# Reviewing an antibody Fv against a Gemmatimonadota BIG2 domain-containing protein

An arginine on one of the target's strands stood out in this site, because the starting antibody met it with both acidic and nonpolar side chains. The target was a BIG2 domain-containing protein from Gemmatimonadota, possibly a single domain of it.

Target sequence: MTYTFKLARRLASNHRLASLVLLAALGACGGSSPTGSDSTPPPVTATSGWLTVQLATPNSDDGAVQFAVSGPGVDSIRTVSPYSGHAMVAVSGSGHLVVTGSIASGVVARVWVRDVSKASQVTASVRAAAVRNTYGLQDVSAYRALVVR

Starting Fv: VH: DVQLQESGPSLVKPSQTLSLTCSVTGDSITNGFWSWIRKFPGNRLEYMGYVVDDGDTEYNPSLKSRISITRDTSKNQYYLDLNSVTTEDTATYYCANYDGDYWGQGTLVTVSA VL: DIVLTQSPATLSVTPGNSVSLSCRASQSVDVFLHWYQQKSHESPRLLIKYAKQLESGIPSRFRGRGRGTRFRLSINSVETEDFGMYFCQQSASEPQTFGGGTKLEIK

Co-folded model of the target and the binder:
């Protein structure tokens, strides 16, 4: 069983994350289209691209961190090497990301969006974190996440 | 343990291309992001751009028409090319990792006729 | 672009006294504000990352604080090796930007 799977099970036992994971899985089945709330046509010159997810953590022993990522045009999320992880993005544009490795403050992932001009509306937040190797949960109240254009 | 070192010419003529190399040891340039930063006379620092972990690049918009950052993962090196230089491009050029933990020693490049 | 305004431009201090340097952002950078020291003929040295996290190997007399738009770097009991330039840098918005610097010099 991989570290990512064990972490996901531990984080899911805190109740809030199980619901998020389920929604992400259902959203993947639901489609390729933007949500109905995006009824305005995109600008003629809309440009897709990557945004960066940055983490500020007070801890040096993080082994996994779970993020919620949301905003207009969020399409996919990938981790930055050397980190590993798993991500799911619902049809609504709500994304779930788990990053694993020897995690430090800094760049942890990139988010593909359909229109980079809306980057300021894309948000990331830390939902959970676990100590490396032991899976002990960390208090995340001092963790910060930011999506950087 | 991670070390970066700039190399390249110290004198470039106006209208030419400034080309620099950053050699990295102690980590792979495919991990994280890797940057070029310059310091002008008078202590003004400018973030020029960076190459990301898969080789894509991001540039400061003020340089976008003139800058190119590339890499050679087999040599563990990344490069700066700045086209059509003027005397205003005279600066000390640094390579650094994106998070700013590790910097090269810097190389002064003078643009002069 | 986010403008970082550092003040004062020059700060003269007698070794042993304490100082505080200011960095103000034109819009919120949350905690994504970093402090560098640069001495003559050296590369910038990261002191404080993410507003208040002391970088490994940096003396504890350096302390950062702030969130949002207003940040300070404090140096308790300035030592002779502390003289030089100090820069703040934000990583919250592209392009990343630096402040204009504060020169810390002997009084």

Structures and binding outcomes alike were computed, not measured: a model predicted each complex and scored its interface. Numbering is sequential along each chain. Antibody residues are marked heavy-chain or light-chain, and unmarked residues are the target's.

That arginine, R110, initially formed salt bridges with heavy-chain D54 and D56 and lay against heavy-chain F33 and V52. The heavy chain also reached R78 and the loop around S81, while the light chain covered Q54, A56 and the stretch from R144 onward. Each step modified the template, meaning the best design up to then.

## Step 1: heavy-chain D53T and light-chain S93Q

Heavy-chain D53T with light-chain S93Q was superior to the starting design by the score and became the template. The aspartate, in CDR-H2, had formed a salt bridge with R78, rested on V80 and S81, and hydrogen-bonded to the S81 backbone. Threonine kept none of this, and nearby CDR-H1 contacts also lapsed. The glutamine in CDR-L3 only grazed V148, as serine had.

Elsewhere, light-chain D30 gained a salt bridge with R144 and heavy-chain E58 met R149. These may have compensated, but contacts at the changed positions did not explain the gain.

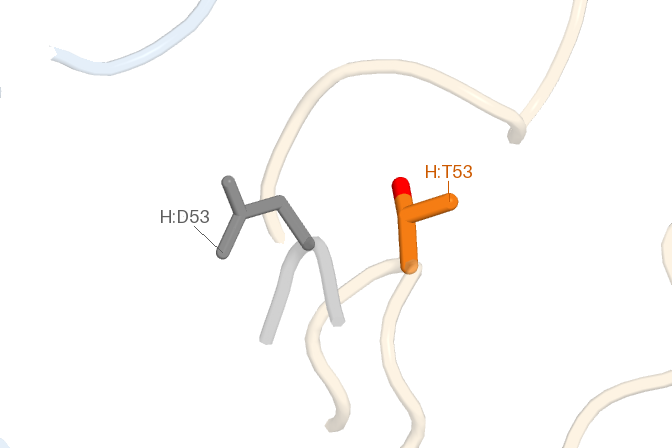
Heavy-chain D53T, with the old binder laid onto the new pose, the old side chain gray and the new orange; target residues, blue in close-ups, are too distant to appear. Only one of the repeated predictions is pictured each time, with dashes for its possible hydrogen bonds; only those that persist from model to model count as bonds in the text.

## Step 2: light-chain Q53I

Light-chain Q53I was far inferior by the score and was dropped. This CDR-L2 glutamine had hydrogen-bonded to S105 and the T57 backbone. An isoleucine side chain can do neither, a plausible cause, although the variant could not be placed reliably on the target.

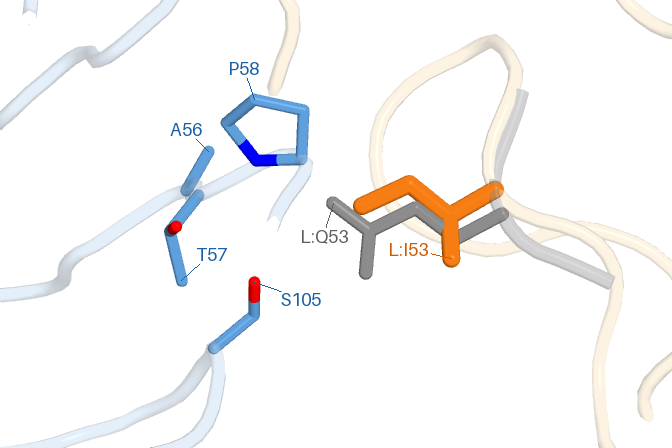
Light-chain Q53I beside target A56, T57, P58 and S105.

## Step 3: light-chain S91T and E94L

Together, light-chain S91T and E94L proved superior by the score, and both were kept. Within CDR-L3, threonine brushed Q54 and V148 much as serine had, and leucine took over the glutamate's packing against R149. Heavy-chain E58 gained a salt bridge with R149. Removing one acid may have freed the arginine to pair with another, but neither change was tested alone.

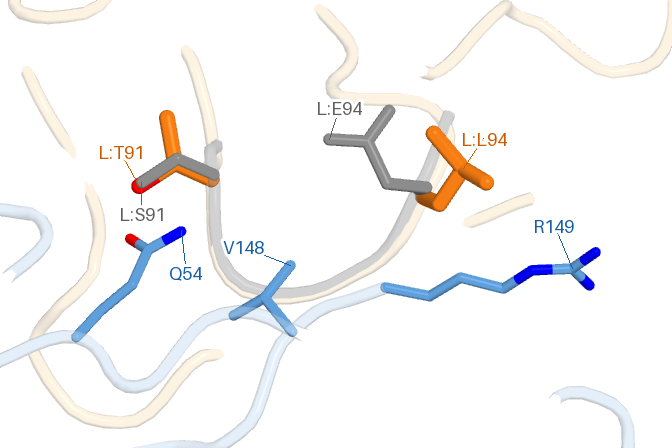
Light-chain S91T and E94L with target Q54, V148 and R149.

## Step 4: heavy-chain V52T and T53D

Heavy-chain V52T and T53D gave a design superior by the score, which became the template. The restored aspartate recovered its salt bridge with R78 and its hold on V80 and S81, and CDR-H1 again engaged S81 and P82. The new threonine lightly touched R78 and R110, where valine had lacked a stable contact. Salt bridges from heavy-chain D54 to R110 and heavy-chain E58 to R149 were lost.

Aspartate appeared to suit this spot between an arginine and a loop backbone. Yet step 1 had improved while removing it, so its value may depend on the accompanying changes.

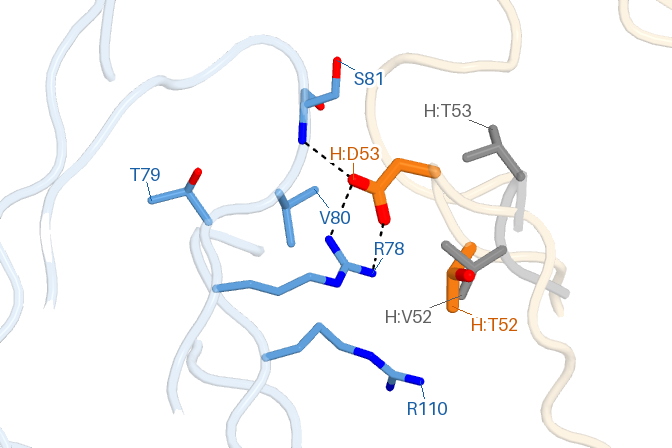
Heavy-chain V52T and T53D with target R78, V80, S81 and R110.

## Step 5: heavy-chain D53E and light-chain Q53N

By the score, heavy-chain D53E plus light-chain Q53N was far inferior, so the template stood. The longer glutamate retained the V80 and S81 contacts but lost the R78 salt bridge. The shorter asparagine still bonded to the T57 backbone but no longer to S105. CDR-H1 also lost contacts, while CDR-H2 gained some with R110. Both changes preserved the functional group, suggesting that reach mattered at one or both positions.

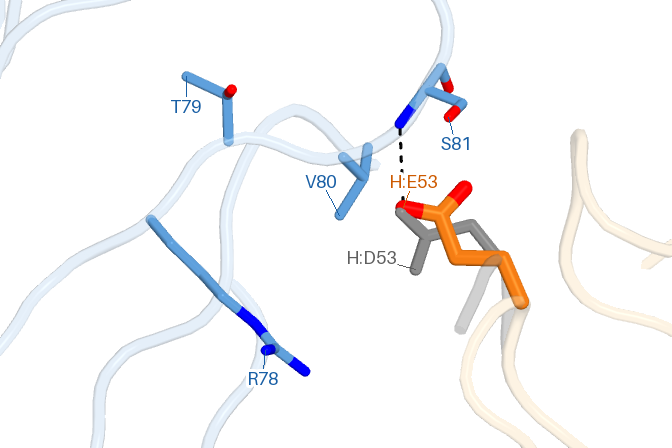
Heavy-chain D53E near target R78, T79, V80 and S81.

## Step 6: heavy-chain T30M and F33I

The CDR-H1 pair, heavy-chain T30M and F33I, came out far inferior by the score and was discarded. Phenylalanine had spanned the target's T52, V80, V107 and R110, whereas isoleucine reached only V107. Methionine skimmed S81 without the hydrogen bond that the threonine's backbone had made. Either loss could have been responsible, and new CDR-H2 contacts with R110 evidently did not compensate.

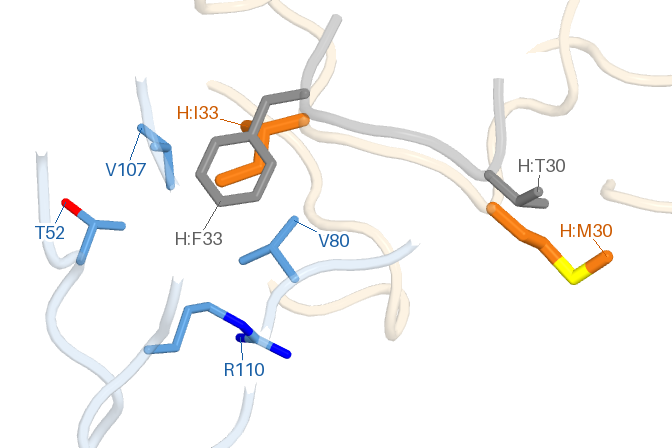
Heavy-chain T30M and F33I with target T52, V80, V107 and R110.

## Step 7: light-chain T91Q and A92T

Light-chain T91Q and A92T left the score essentially unchanged and were not adopted. By now, light-chain T91 hydrogen-bonded to Q54 through both backbone and side chain, and glutamine kept only the backbone bond. Next door, threonine packed against L146, which alanine had merely brushed. A small loss and a small gain may have cancelled.

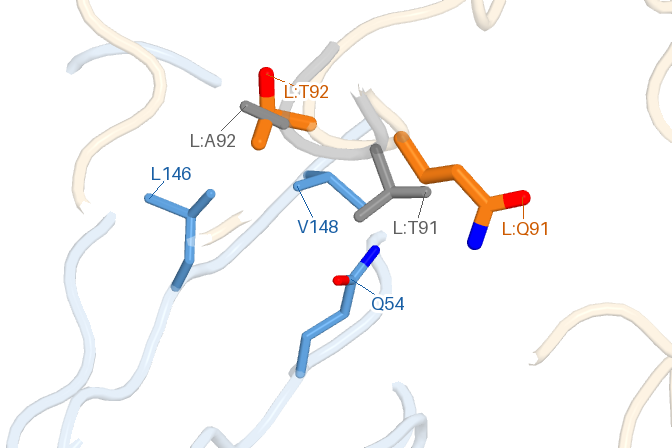
Light-chain T91Q and A92T beside target Q54, L146 and V148.

## Step 8: heavy-chain D99T

Heavy-chain D99T was superior by the score and was carried forward. This CDR-H3 aspartate had made glancing contact with S105, G106 and V107, and threonine stayed similarly marginal at S105 and G106. The new contacts arose in CDR-L3: light-chain A92 formed a backbone-to-backbone hydrogen bond with R149, light-chain Q93 lay against R149, and light-chain L94 against V148. A neutral residue may be easier to shield from water beside this uncharged patch, but the link to CDR-L3 was unclear.

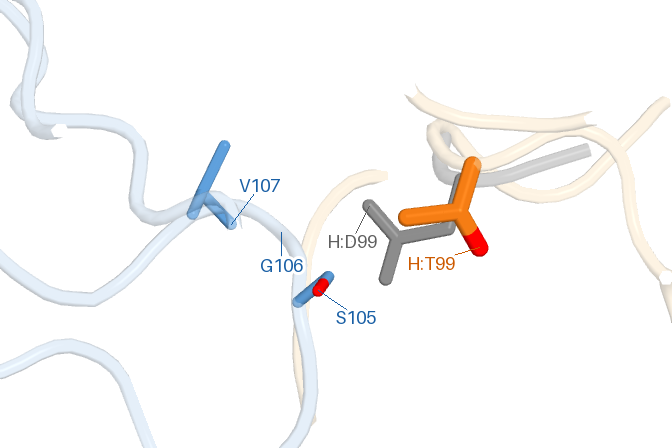
Heavy-chain D99T near target S105, G106 and V107.

## Step 9: heavy-chain Y50D and light-chain L94F

With heavy-chain Y50D and light-chain L94F, the design scored about level with the template, which was retained. Aspartate gave up the tyrosine's faint contacts with the target's T52 and R110, while heavy-chain E58 gained a salt bridge with R110. Phenylalanine lost the leucine's packing on V148 but preserved the backbone bond to R149, which may explain why it was tolerated.

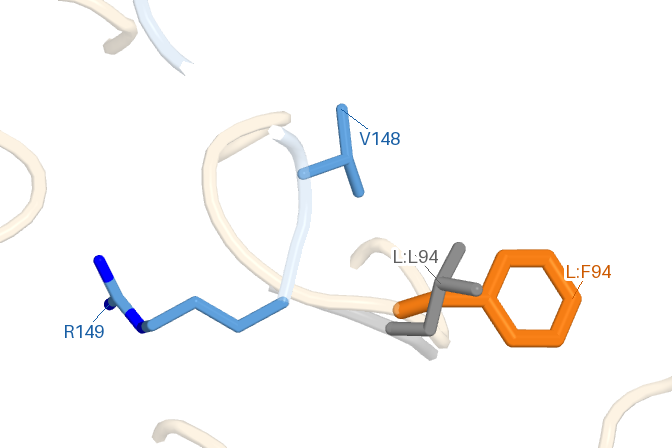
Light-chain L94F with target V148 and R149.

## Step 10: heavy-chain I29V and light-chain V29I

Heavy-chain I29V and light-chain V29I made no appreciable difference to the score and were left out. Neither position had a lasting target contact before or after, consistent with these conservative changes mattering little.

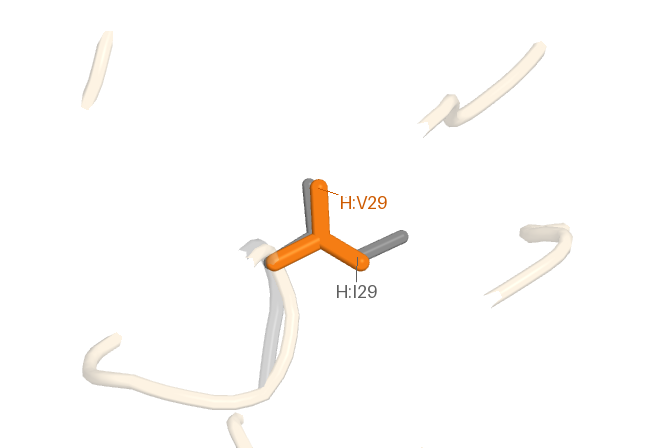
Heavy-chain I29V, with no target residue near enough to draw.

## Step 11: heavy-chain N31F and Y50N

Heavy-chain N31F and Y50N roughly tied with the template by the score and were not kept. Phenylalanine still lay on S81 and P82 but lacked the original asparagine's hydrogen bond to S81, and heavy-chain T30 lost its bond there too. Replacing the tyrosine removed only marginal contacts. New links from heavy-chain D53 to S81 and heavy-chain E58 to R110 may have balanced the losses.

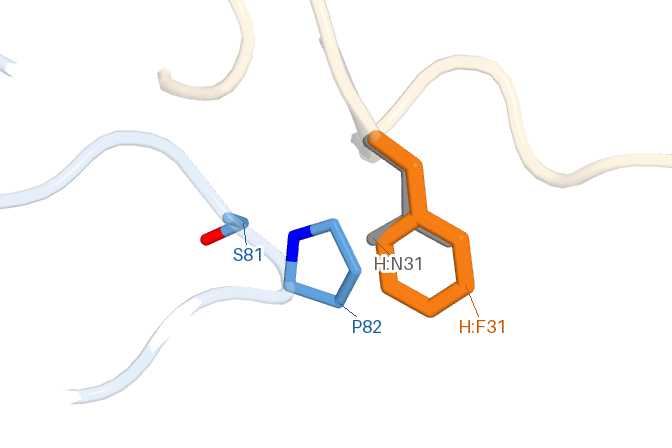
Heavy-chain N31F beside target S81 and P82.

## Step 12: heavy-chain F33Y and light-chain F32L

Combining heavy-chain F33Y with light-chain F32L gave a comparable score, leaving the template in place. Tyrosine preserved the ring's packing and added hydrogen bonds to the target's T52 and R110. In CDR-L1, leucine held Q54 and L146 but lost A56, R144 and A145. Surrounding contacts shifted both ways, so a benefit from one change could have masked a cost from the other.

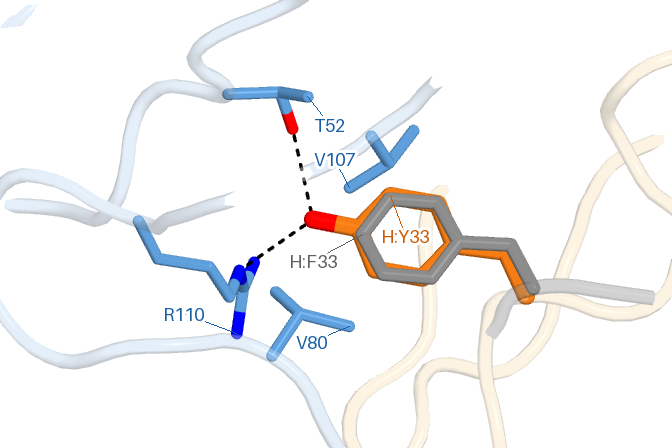
Heavy-chain F33Y among target T52, V80, V107 and R110.

## Step 13: heavy-chain D53Q and light-chain F32H

Heavy-chain D53Q with light-chain F32H was far inferior by the score and was set aside. No dependable pose emerged, leaving only the old contacts as clues. Glutamine removed the charge facing R78, and histidine put a smaller, more polar ring where phenylalanine had covered Q54, A56 and R144 through L146. Both positions had accepted other replacements, so the cause remained uncertain.

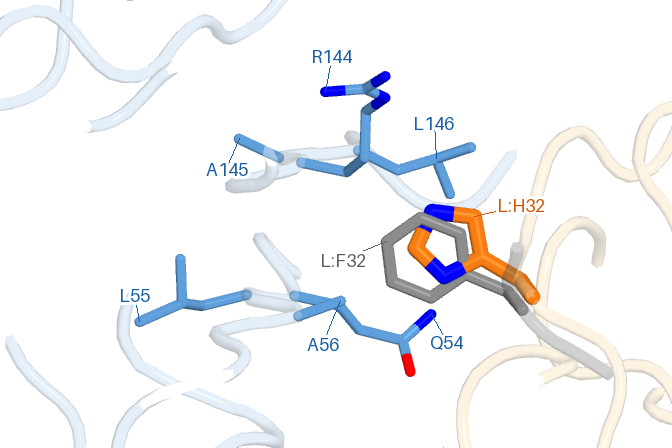
Light-chain F32H, with the variant laid onto the earlier design's pose, near target Q54, A56, R144 and L146.

## Step 14: heavy-chain T30A and light-chain Y50R

The variant carrying heavy-chain T30A and light-chain Y50R was far inferior by the score and did not replace the template. Its placement on the target was uncertain. Threonine had bonded to S81 through its backbone, which alanine could in principle also do. The CDR-L2 tyrosine had rested on A56 and S105 and hydrogen-bonded to the G106 backbone. Trading that ring for a flexible cation seemed the likelier cause, though it was not isolated.

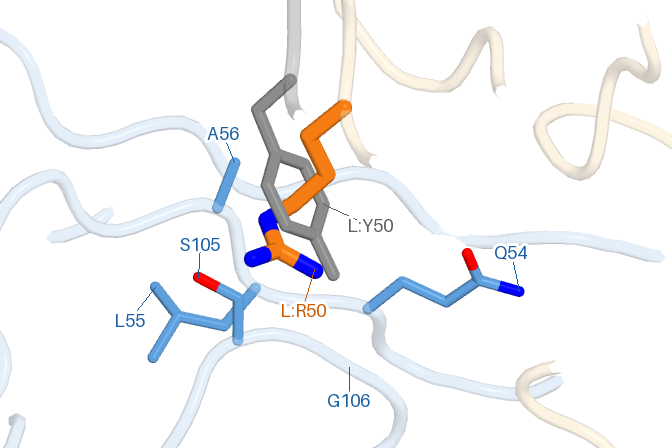
Light-chain Y50R with target Q54, A56, S105 and G106.

## Heavy-chain V52T and D99T with light-chain S91T, S93Q and E94L

The template from step 8 was the best overall, far superior to the start by the score and with a confidently predicted interface. It carried heavy-chain V52T and D99T and light-chain S91T, S93Q and E94L, with heavy-chain D53 restored.

Final Fv: VH: DVQLQESGPSLVKPSQTLSLTCSVTGDSITNGFWSWIRKFPGNRLEYMGYVTDDGDTEYNPSLKSRISITRDTSKNQYYLDLNSVTTEDTATYYCANYTGDYWGQGTLVTVSA VL: DIVLTQSPATLSVTPGNSVSLSCRASQSVDVFLHWYQQKSHESPRLLIKYAKQLESGIPSRFRGRGRGTRFRLSINSVETEDFGMYFCQQTAQLPQTFGGGTKLEIK

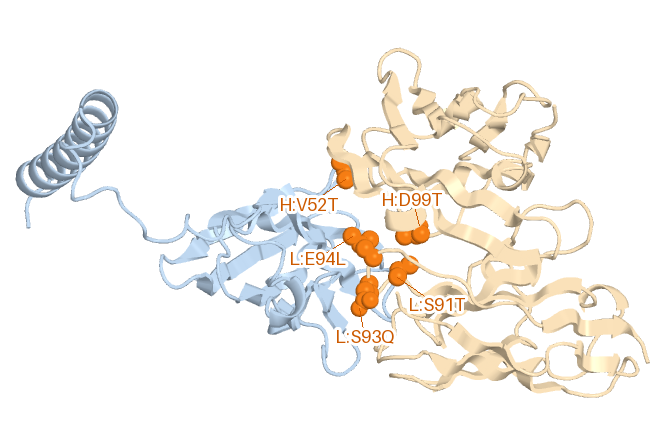
The final complex, with the target pale blue, the binder pale orange and side chains that differ from the start as orange spheres.

## What the predictions favored

The predictions favored aromatic coverage of the target's strands: phenylalanine, or possibly tyrosine, at heavy-chain 33 against V107 and R110, light-chain F32 across Q54 and L146, and light-chain Y50 on A56. Acidic heavy-chain D53, D54 and D56 matched R78 and R110, while light-chain Q53 supplied an amide long enough to reach both T57 and S105. Backbone hydrogen bonds tied CDR-H1 to S81 and CDR-L3 to R149, and several side chains in those loops tolerated replacement. Threonine in place of aspartate at heavy-chain 99 was the only gain traced to a single change.

The clearest thing to avoid was isoleucine at light-chain 53, probably because it removed hydrogen bonding. Predicted binding also fell sharply with asparagine there, glutamate or glutamine at heavy-chain 53, isoleucine at heavy-chain 33, methionine or alanine at heavy-chain 30, histidine at light-chain 32 and arginine at light-chain 50. Those changes came in pairs, so each remained a suspect rather than an established cause.